# Exploring a minibinder's interface with an anti-sigma factor antagonist

The surface covered by this binder is a hydrophobic patch between helices, edged by serines, arginines and a few acidic loop residues. It belongs to the target, an anti-sigma factor antagonist from Nonomuraea. The 73-residue minibinder meets it mainly through its second and fourth helices.

Target sequence: MAVHGALDLNTSPHLEHELAKVCRQQNPPLVIMDLSGVEFCDSSGLSSLVRVWRQIDHDGGALVLIGLHGTCERLLRRTGLLERIFPAHPTLAQAQDALTRAQR

Starting binder sequence: SSARIDEFRRAAERILASVTSPEVRARVRRLGEGILDFVREEPEARASLRDPRGFLRQRRGYLAVLRFFAAED

Predicted structure:
Amino acid sequence: MAVHGALDLNTSPHLEHELAKVCRQQNPPLVIMDLSGVEFCDSSGLSSLVRVWRQIDHDGGALVLIGLHGTCERLLRRTGLLERIFPAHPTLAQAQDALTRAQR
Amino acid sequence: SSARIDEFRRAAERILASVTSPEVRARVRRLGEGILDFVREEPEARASLRDPRGFLRQRRGYLAVLRFFAAED
């Protein structure tokens, strides 16, 4: 699923709503989140990413990121979240391969 | 300002003190230190320190994330 614009207080409910749809349609939920359109992420955006991840993980799924850049990348890298919680890949093909391996 | 940074640091240290698992504590510490570095060094994040309402909102959100991972203890 693609995310566009800022990841903040105004956009977080939309992200969580779209995730709920994916979880109803897919079990376990295997999600590629495209952040290439996201230039800025604040504390509300970070909190929503963490909640989204927890729901996917609770349902036995996997979440991977593509297109991560800018201040959003720096926030996730500095906090250590990229390494354990939000794995990021350079391409859609690599993200798809990662999800295929996670199913096994 | 350094006073607002110190306030966040003290609140983060209080959260860390409640964590008993060394592995969870290390993760929460890394998270808190990363947030502080980000706020100090990123122009947009630093700008939020000038607005008291913006700072309180950002602090609340970041501390909620710290508490979220501290609950893994």

All structures and binding changes here come from computer prediction, without laboratory measurement. Every substitution is in the binder, and each mutant is built from and compared with the working design, the best one so far.

## D37A + E41D

On binder helix 2, D37 grazes target R78, while E41 rests against it and forms a salt bridge. What happens when one acid is removed and the other shortened?

Result: The mutant ranks better and becomes the working design. D41 keeps the bridge and A37 still grazes R78, so the contacts leave the gain unexplained.

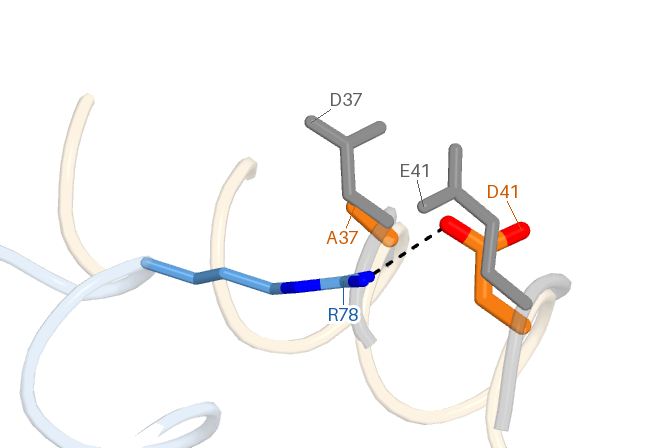
D37A + E41D beside target R78, with old side chains gray, new ones orange and target residues blue. Dashes in these pictures mark polar contacts in a single prediction; the text goes by what most predictions agree on, which may be fewer bonds.

## E42R

E42, in the loop after helix 2, lies against target R74 in a salt bridge. Can its charge be reversed?

Result: Computed binding goes down sharply, and E42 stays. The mutant cannot be placed reliably on the target, probably because attraction to R74 has become repulsion.

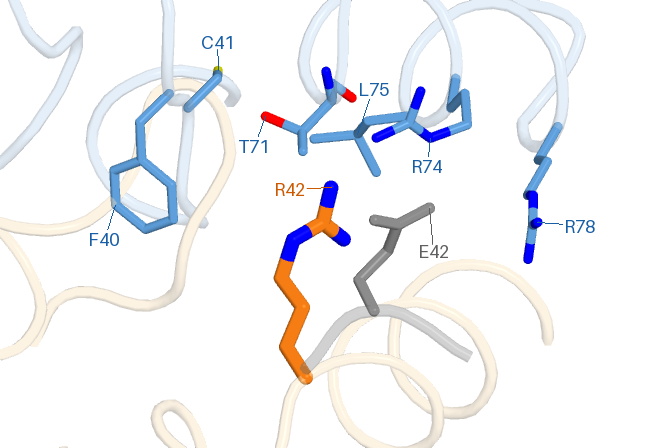
E42R laid onto the earlier design's pose, near target F40, R74 and R78.

## V65I + F69I

On helix 4, V65 touches target L46 and S47, and F69 touches target V50, L81 and I85. How does isoleucine fare at both positions?

Result: This pair scores below the working design and is dropped. I65 keeps valine's partners, but I69 only brushes target R54 and I85, and neighboring contacts shift. Losing the ring's reach across the hydrophobic patch is a plausible cause, though neither substitution is tested alone.

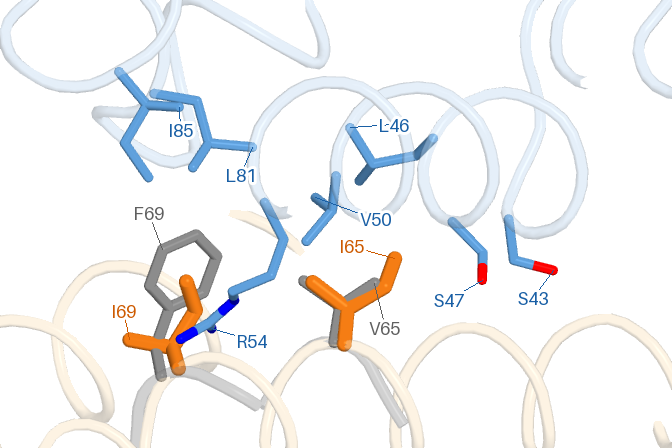
V65I + F69I among target L46, S47, V50, L81 and I85.

## I35F + Q58L

I35 on helix 2 just reaches target T79, while Q58 on helix 4 hydrogen-bonds with target S43. What does a more hydrophobic pair do?

Result: It ranks worse and is set aside. F35 reaches target S43 and L75, and L58 meets target D42 but keeps only its backbone bond to S43. Binder Y62 also loses target S43 and L46. These losses may outweigh the added packing.

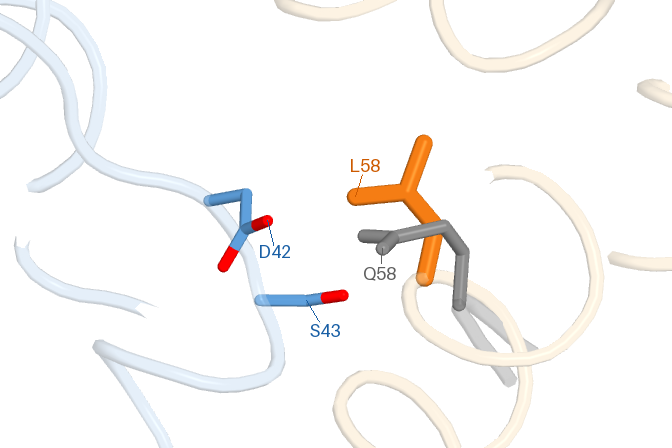
Q58L beside target D42 and S43.

## F68A

F68 on helix 4 spreads over target V50, W53 and R54. What follows from trimming it to a methyl group?

Result: F68A is predicted to boost binding and joins the working design. A68 touches R54 and hydrogen-bonds to it through the backbone. Binder F69 gains target W53, and binder R27 gains target I85, suggesting that the ring kept other residues from settling against the surface.

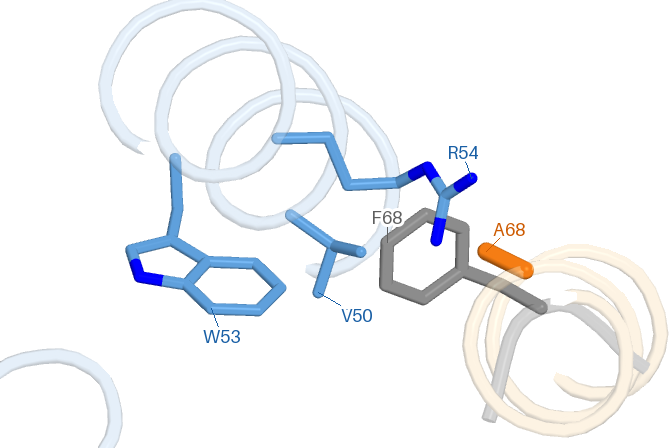
F68A facing target V50, W53 and R54.

## R53E

Binder R53, on helix 4, has no lasting contact with the target. Does its charge matter?

Result: The mutant ranks about the same and is not kept. E53 finds no partner either, which probably explains why the reversal is tolerated.

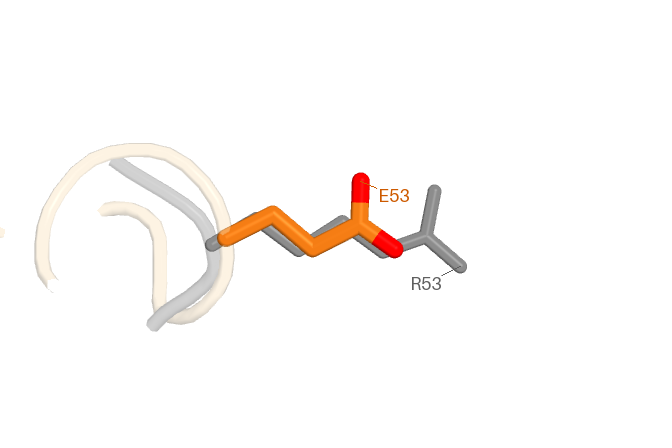
R53E, with no target residue close enough to draw.

## R30E + Q58E

R30 on helix 2 bonds to the backbone of target R78, touches target G80 and forms a salt bridge with target E83. Q58 bonds with target S43. Can glutamate serve in both places?

Result: Computed binding goes down, so neither is kept. E30 pairs with target R84 and E58 preserves the S43 bonds, but they lie near target E83 and D42, respectively. Repulsion at either site could be responsible.

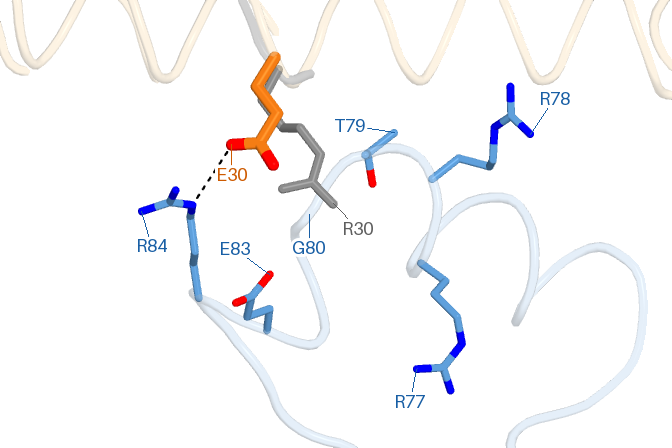
R30E near target R78, G80, E83 and R84.

## F38M

F38 on helix 2 nestles among target T71, R74, L75 and R78. How does a flexible hydrophobic chain compare with the ring?

Result: The mutant is expected to be a weaker binder, and F38 remains. M38 loses T71 while keeping the other partners, so the broad, rigid ring probably fills this site more fully.

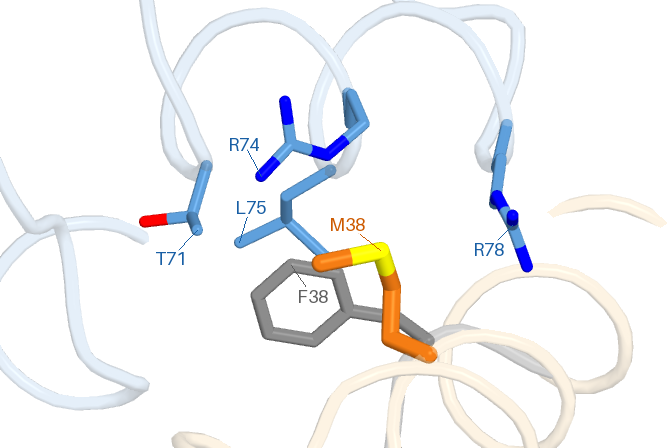
F38M among target T71, R74, L75 and R78.

## G34Q

G34 on helix 2 skims target R78 and T79. What does giving it a side chain do?

Result: The ranking hardly moves, and glycine stays. Q34 lies against both residues, but binder R30 loses target G80 and its bridge to target E83. The gains and losses may cancel.

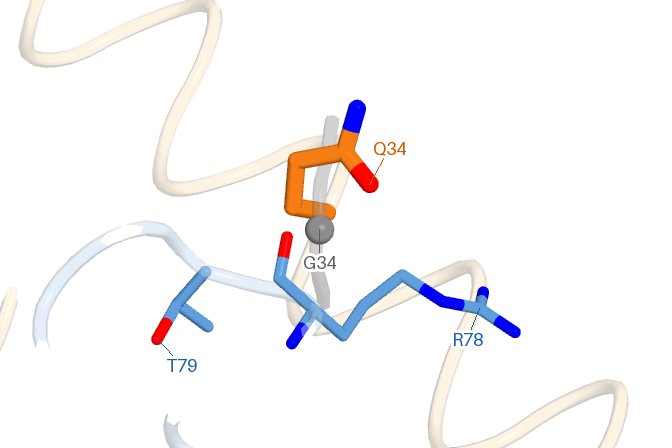
G34Q beside target R78 and T79.

## F38L + V65M

F38 contacts target T71, R74, L75 and R78, while V65 now covers target L46, S47 and V50. Can other hydrophobic shapes take their places?

Result: The pair scores far below the working design and is discarded. No dependable binding position emerges. Leucine may underfill one site while methionine crowds the other, but their effects cannot be separated.

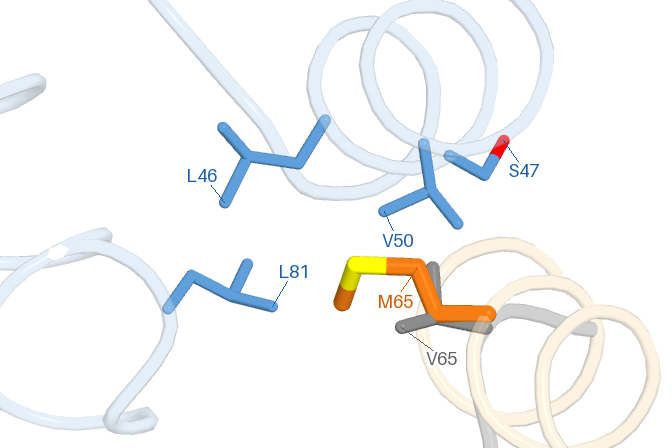
V65M near target L46, S47, V50 and L81.

## R30Y + A37W

R30 engages target R78, G80 and E83, and A37 now sits against R78. How do two aromatic side chains fare along helix 2?

Result: They are predicted to diminish binding and are left out. Y30 touches target T79 without arginine's hydrogen bond or salt bridge, and W37 makes only glancing contact with R78. The added bulk seems not to repay the lost polar interactions.

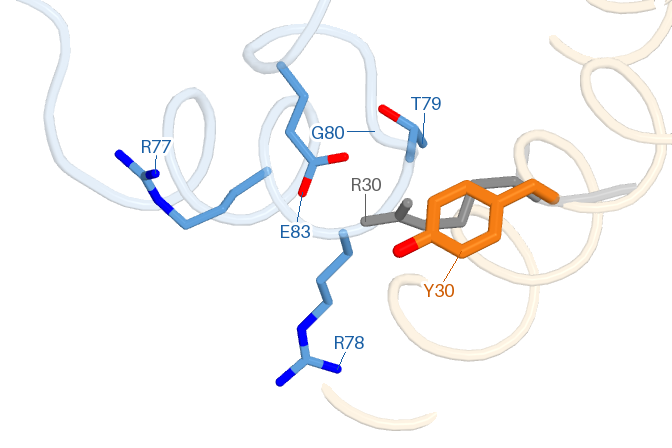
R30Y near target R78, T79, G80 and E83.

## L31M + E42N

L31 on helix 2 rests against target T79 and L81, while E42 pairs with target R74. What happens with a longer chain at the first and a neutral amide at the second?

Result: The mutant ranks worse and is dropped. M31 keeps leucine's partners, but N42 offers R74 only a hydrogen bond, and binder R30 loses its bridge to target E83. Reduced charge pairing is a likely reason.

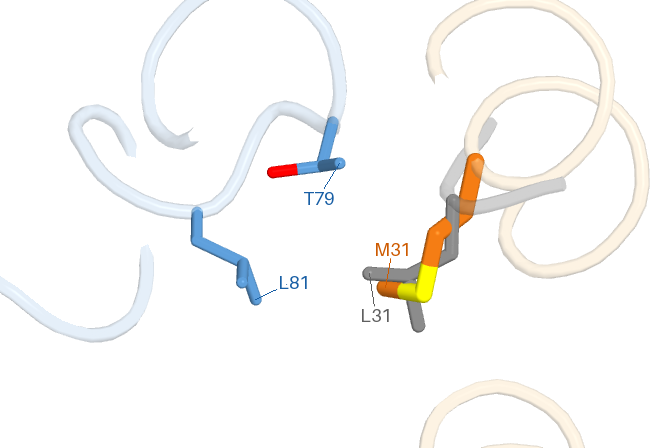
L31M against target T79 and L81.

## A37D + A68F

A37 touches target R78, and A68 contacts target R54. How do the original residues fare with binder D41 in place?

Result: Computed binding goes down, and both alanines stay. D37 only grazes R78. F68 regains target V50, but binder V65 loses it and binder F69 loses target W53. This fits the idea that a ring at 68 hinders its neighbors, though D37 may contribute.

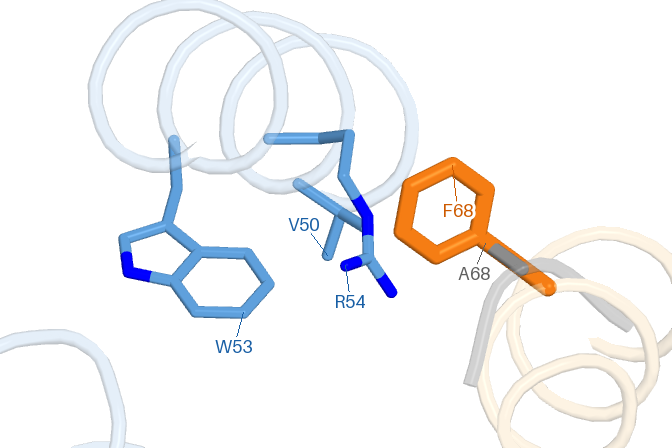
A68F facing target V50, W53 and R54.

## R30Y

R30 links the backbone of target R78 with target G80 and E83. What does tyrosine do here without the accompanying tryptophan?

Result: It scores below the working design, so arginine stays. Y30 lies against target T79 and G80 but forms neither the backbone bond nor the salt bridge. This loop appears to favor a long, positive hydrogen-bond donor.

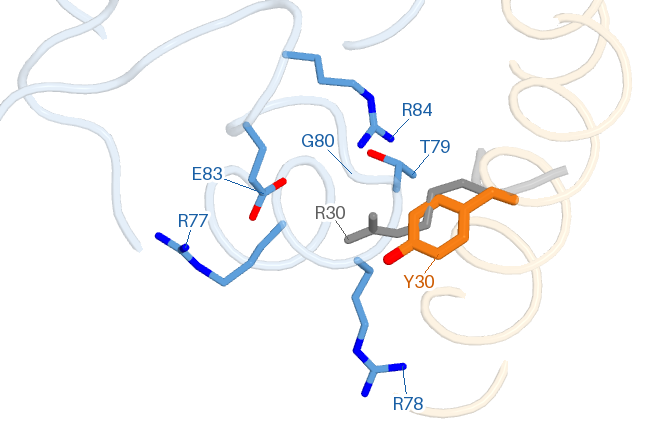
R30Y beside target R78, T79, G80 and E83.

## R27G + E72D

R27 on helix 2 touches target I85, while E72, at the end of helix 4, brushes target W53 and R54. What comes of shrinking both?

Result: The mutant is expected to be a weaker binder and is not adopted. G27 bonds through its backbone to target R84, and D72 gains a salt bridge with R54, but binder F69 loses W53. That loss, or glycine's tendency to loosen helices, may outweigh the new bonds.

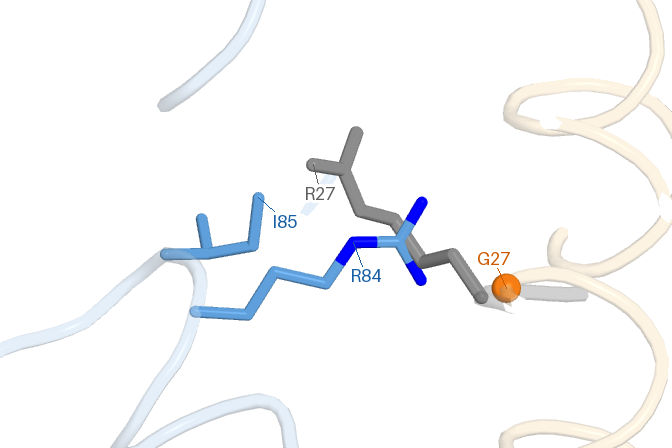
R27G near target R84 and I85.

## R57F

R57 on helix 4 has only marginal contact with target S43. Does a ring here make a difference?

Result: Computed binding is essentially unchanged, and R57 is retained. F57 reaches target L9 and S44, but this peripheral packing seems to add little.

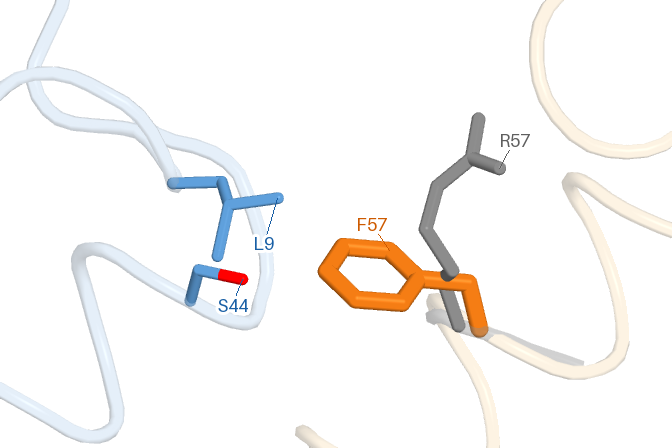
R57F beside target L9 and S44.

## R27I

Binder R27 leans on target I85. How does a branched hydrophobic residue compare?

Result: The mutant scores about level with the working design and is not kept. I27 has no consistent target partner, suggesting that this contact with I85 is dispensable.

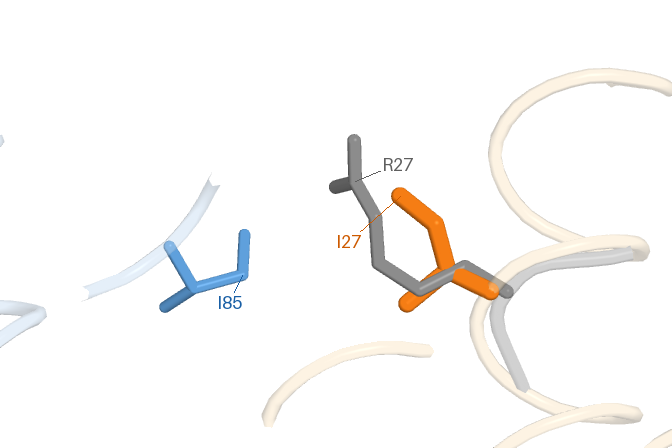
R27I near target I85.

## E23R + S48L

Neither E23 on helix 2 nor S48 on helix 3 holds a contact with the target. What does changing them do?

Result: The pair is predicted to boost binding and enters the working design. L48 settles against target F40, while R23 remains without a partner. Covering that aromatic loop residue is a plausible benefit, although the charge reversal could also contribute.

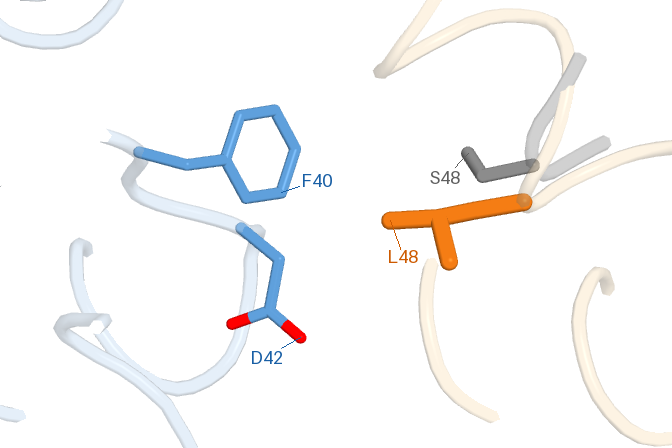
S48L beside target F40 and D42.

## Q58Y

Q58 hydrogen-bonds with both the backbone and side chain of target S43. Can tyrosine, also capable of hydrogen bonding, take over?

Result: It ranks far worse, and glutamine stays. Y58 presses against target D42 and S43, but only its backbone bond survives. Binder Y62 loses S43, and binder R30 loses target G80 and E83. The ring probably cannot reproduce the amide's bonding geometry.

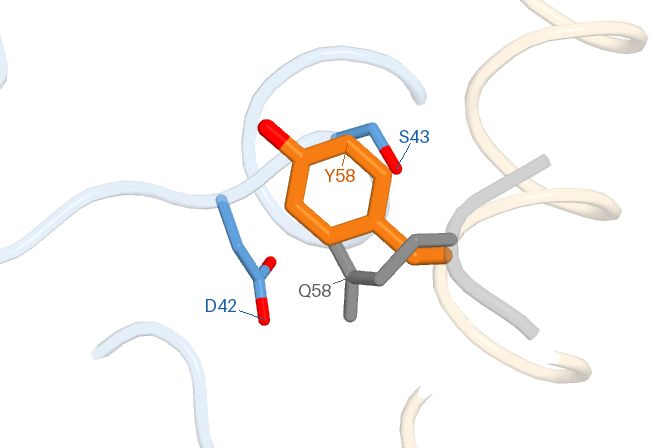
Q58Y beside target D42 and S43.

## The final design and what the target wants

The best design carries E23R + D37A + E41D + S48L + F68A. It ranks far better than the start, and its interface is predicted with confidence.

Final binder sequence: SSARIDEFRRAAERILASVTSPRVRARVRRLGEGILAFVRDEPEARALLRDPRGFLRQRRGYLAVLRAFAAED

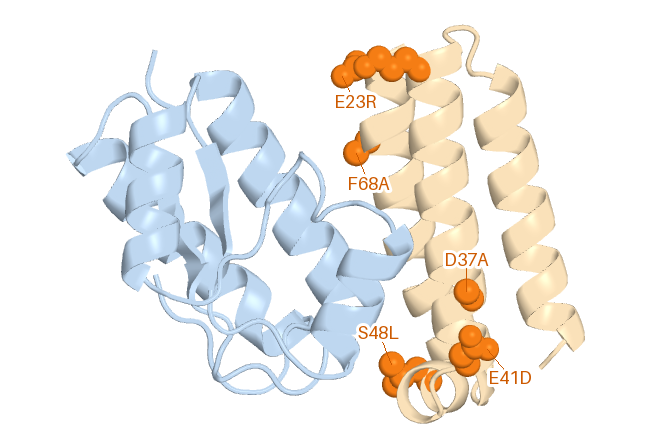
The final complex, with the target pale blue, the binder pale orange and side chains that differ from the start as orange spheres.

The predictions favor a hydrophobic center with well-matched shapes. Binder F38 meets target T71 and L75, and binder F69 spans target V50, W53, L81 and I85, with binder L31, Y62 and V65 covering the surface around them. Alanine is preferred to phenylalanine at 68. Alanine at 37 and leucine at 48, beside target F40, also appear suitable, though each arrives with another substitution.

Around that center, the predictions favor complementary polar groups: arginine at binder position 30 for target E83 and the nearby backbone, acids at 41 and 42 for target R78 and R74, and glutamine at 58 for target S43. Binder positions 27, 34, 53 and 57 each tolerate the single substitution tried there, without a predicted gain.

The computed results argue against placing like charges together, exchanging the polar bonds at 30 and 58 for bulk, or replacing the rings at 38 and, less certainly, 69. Above all, they favor keeping an acid at 42 and a hydrogen-bonding amide at 58.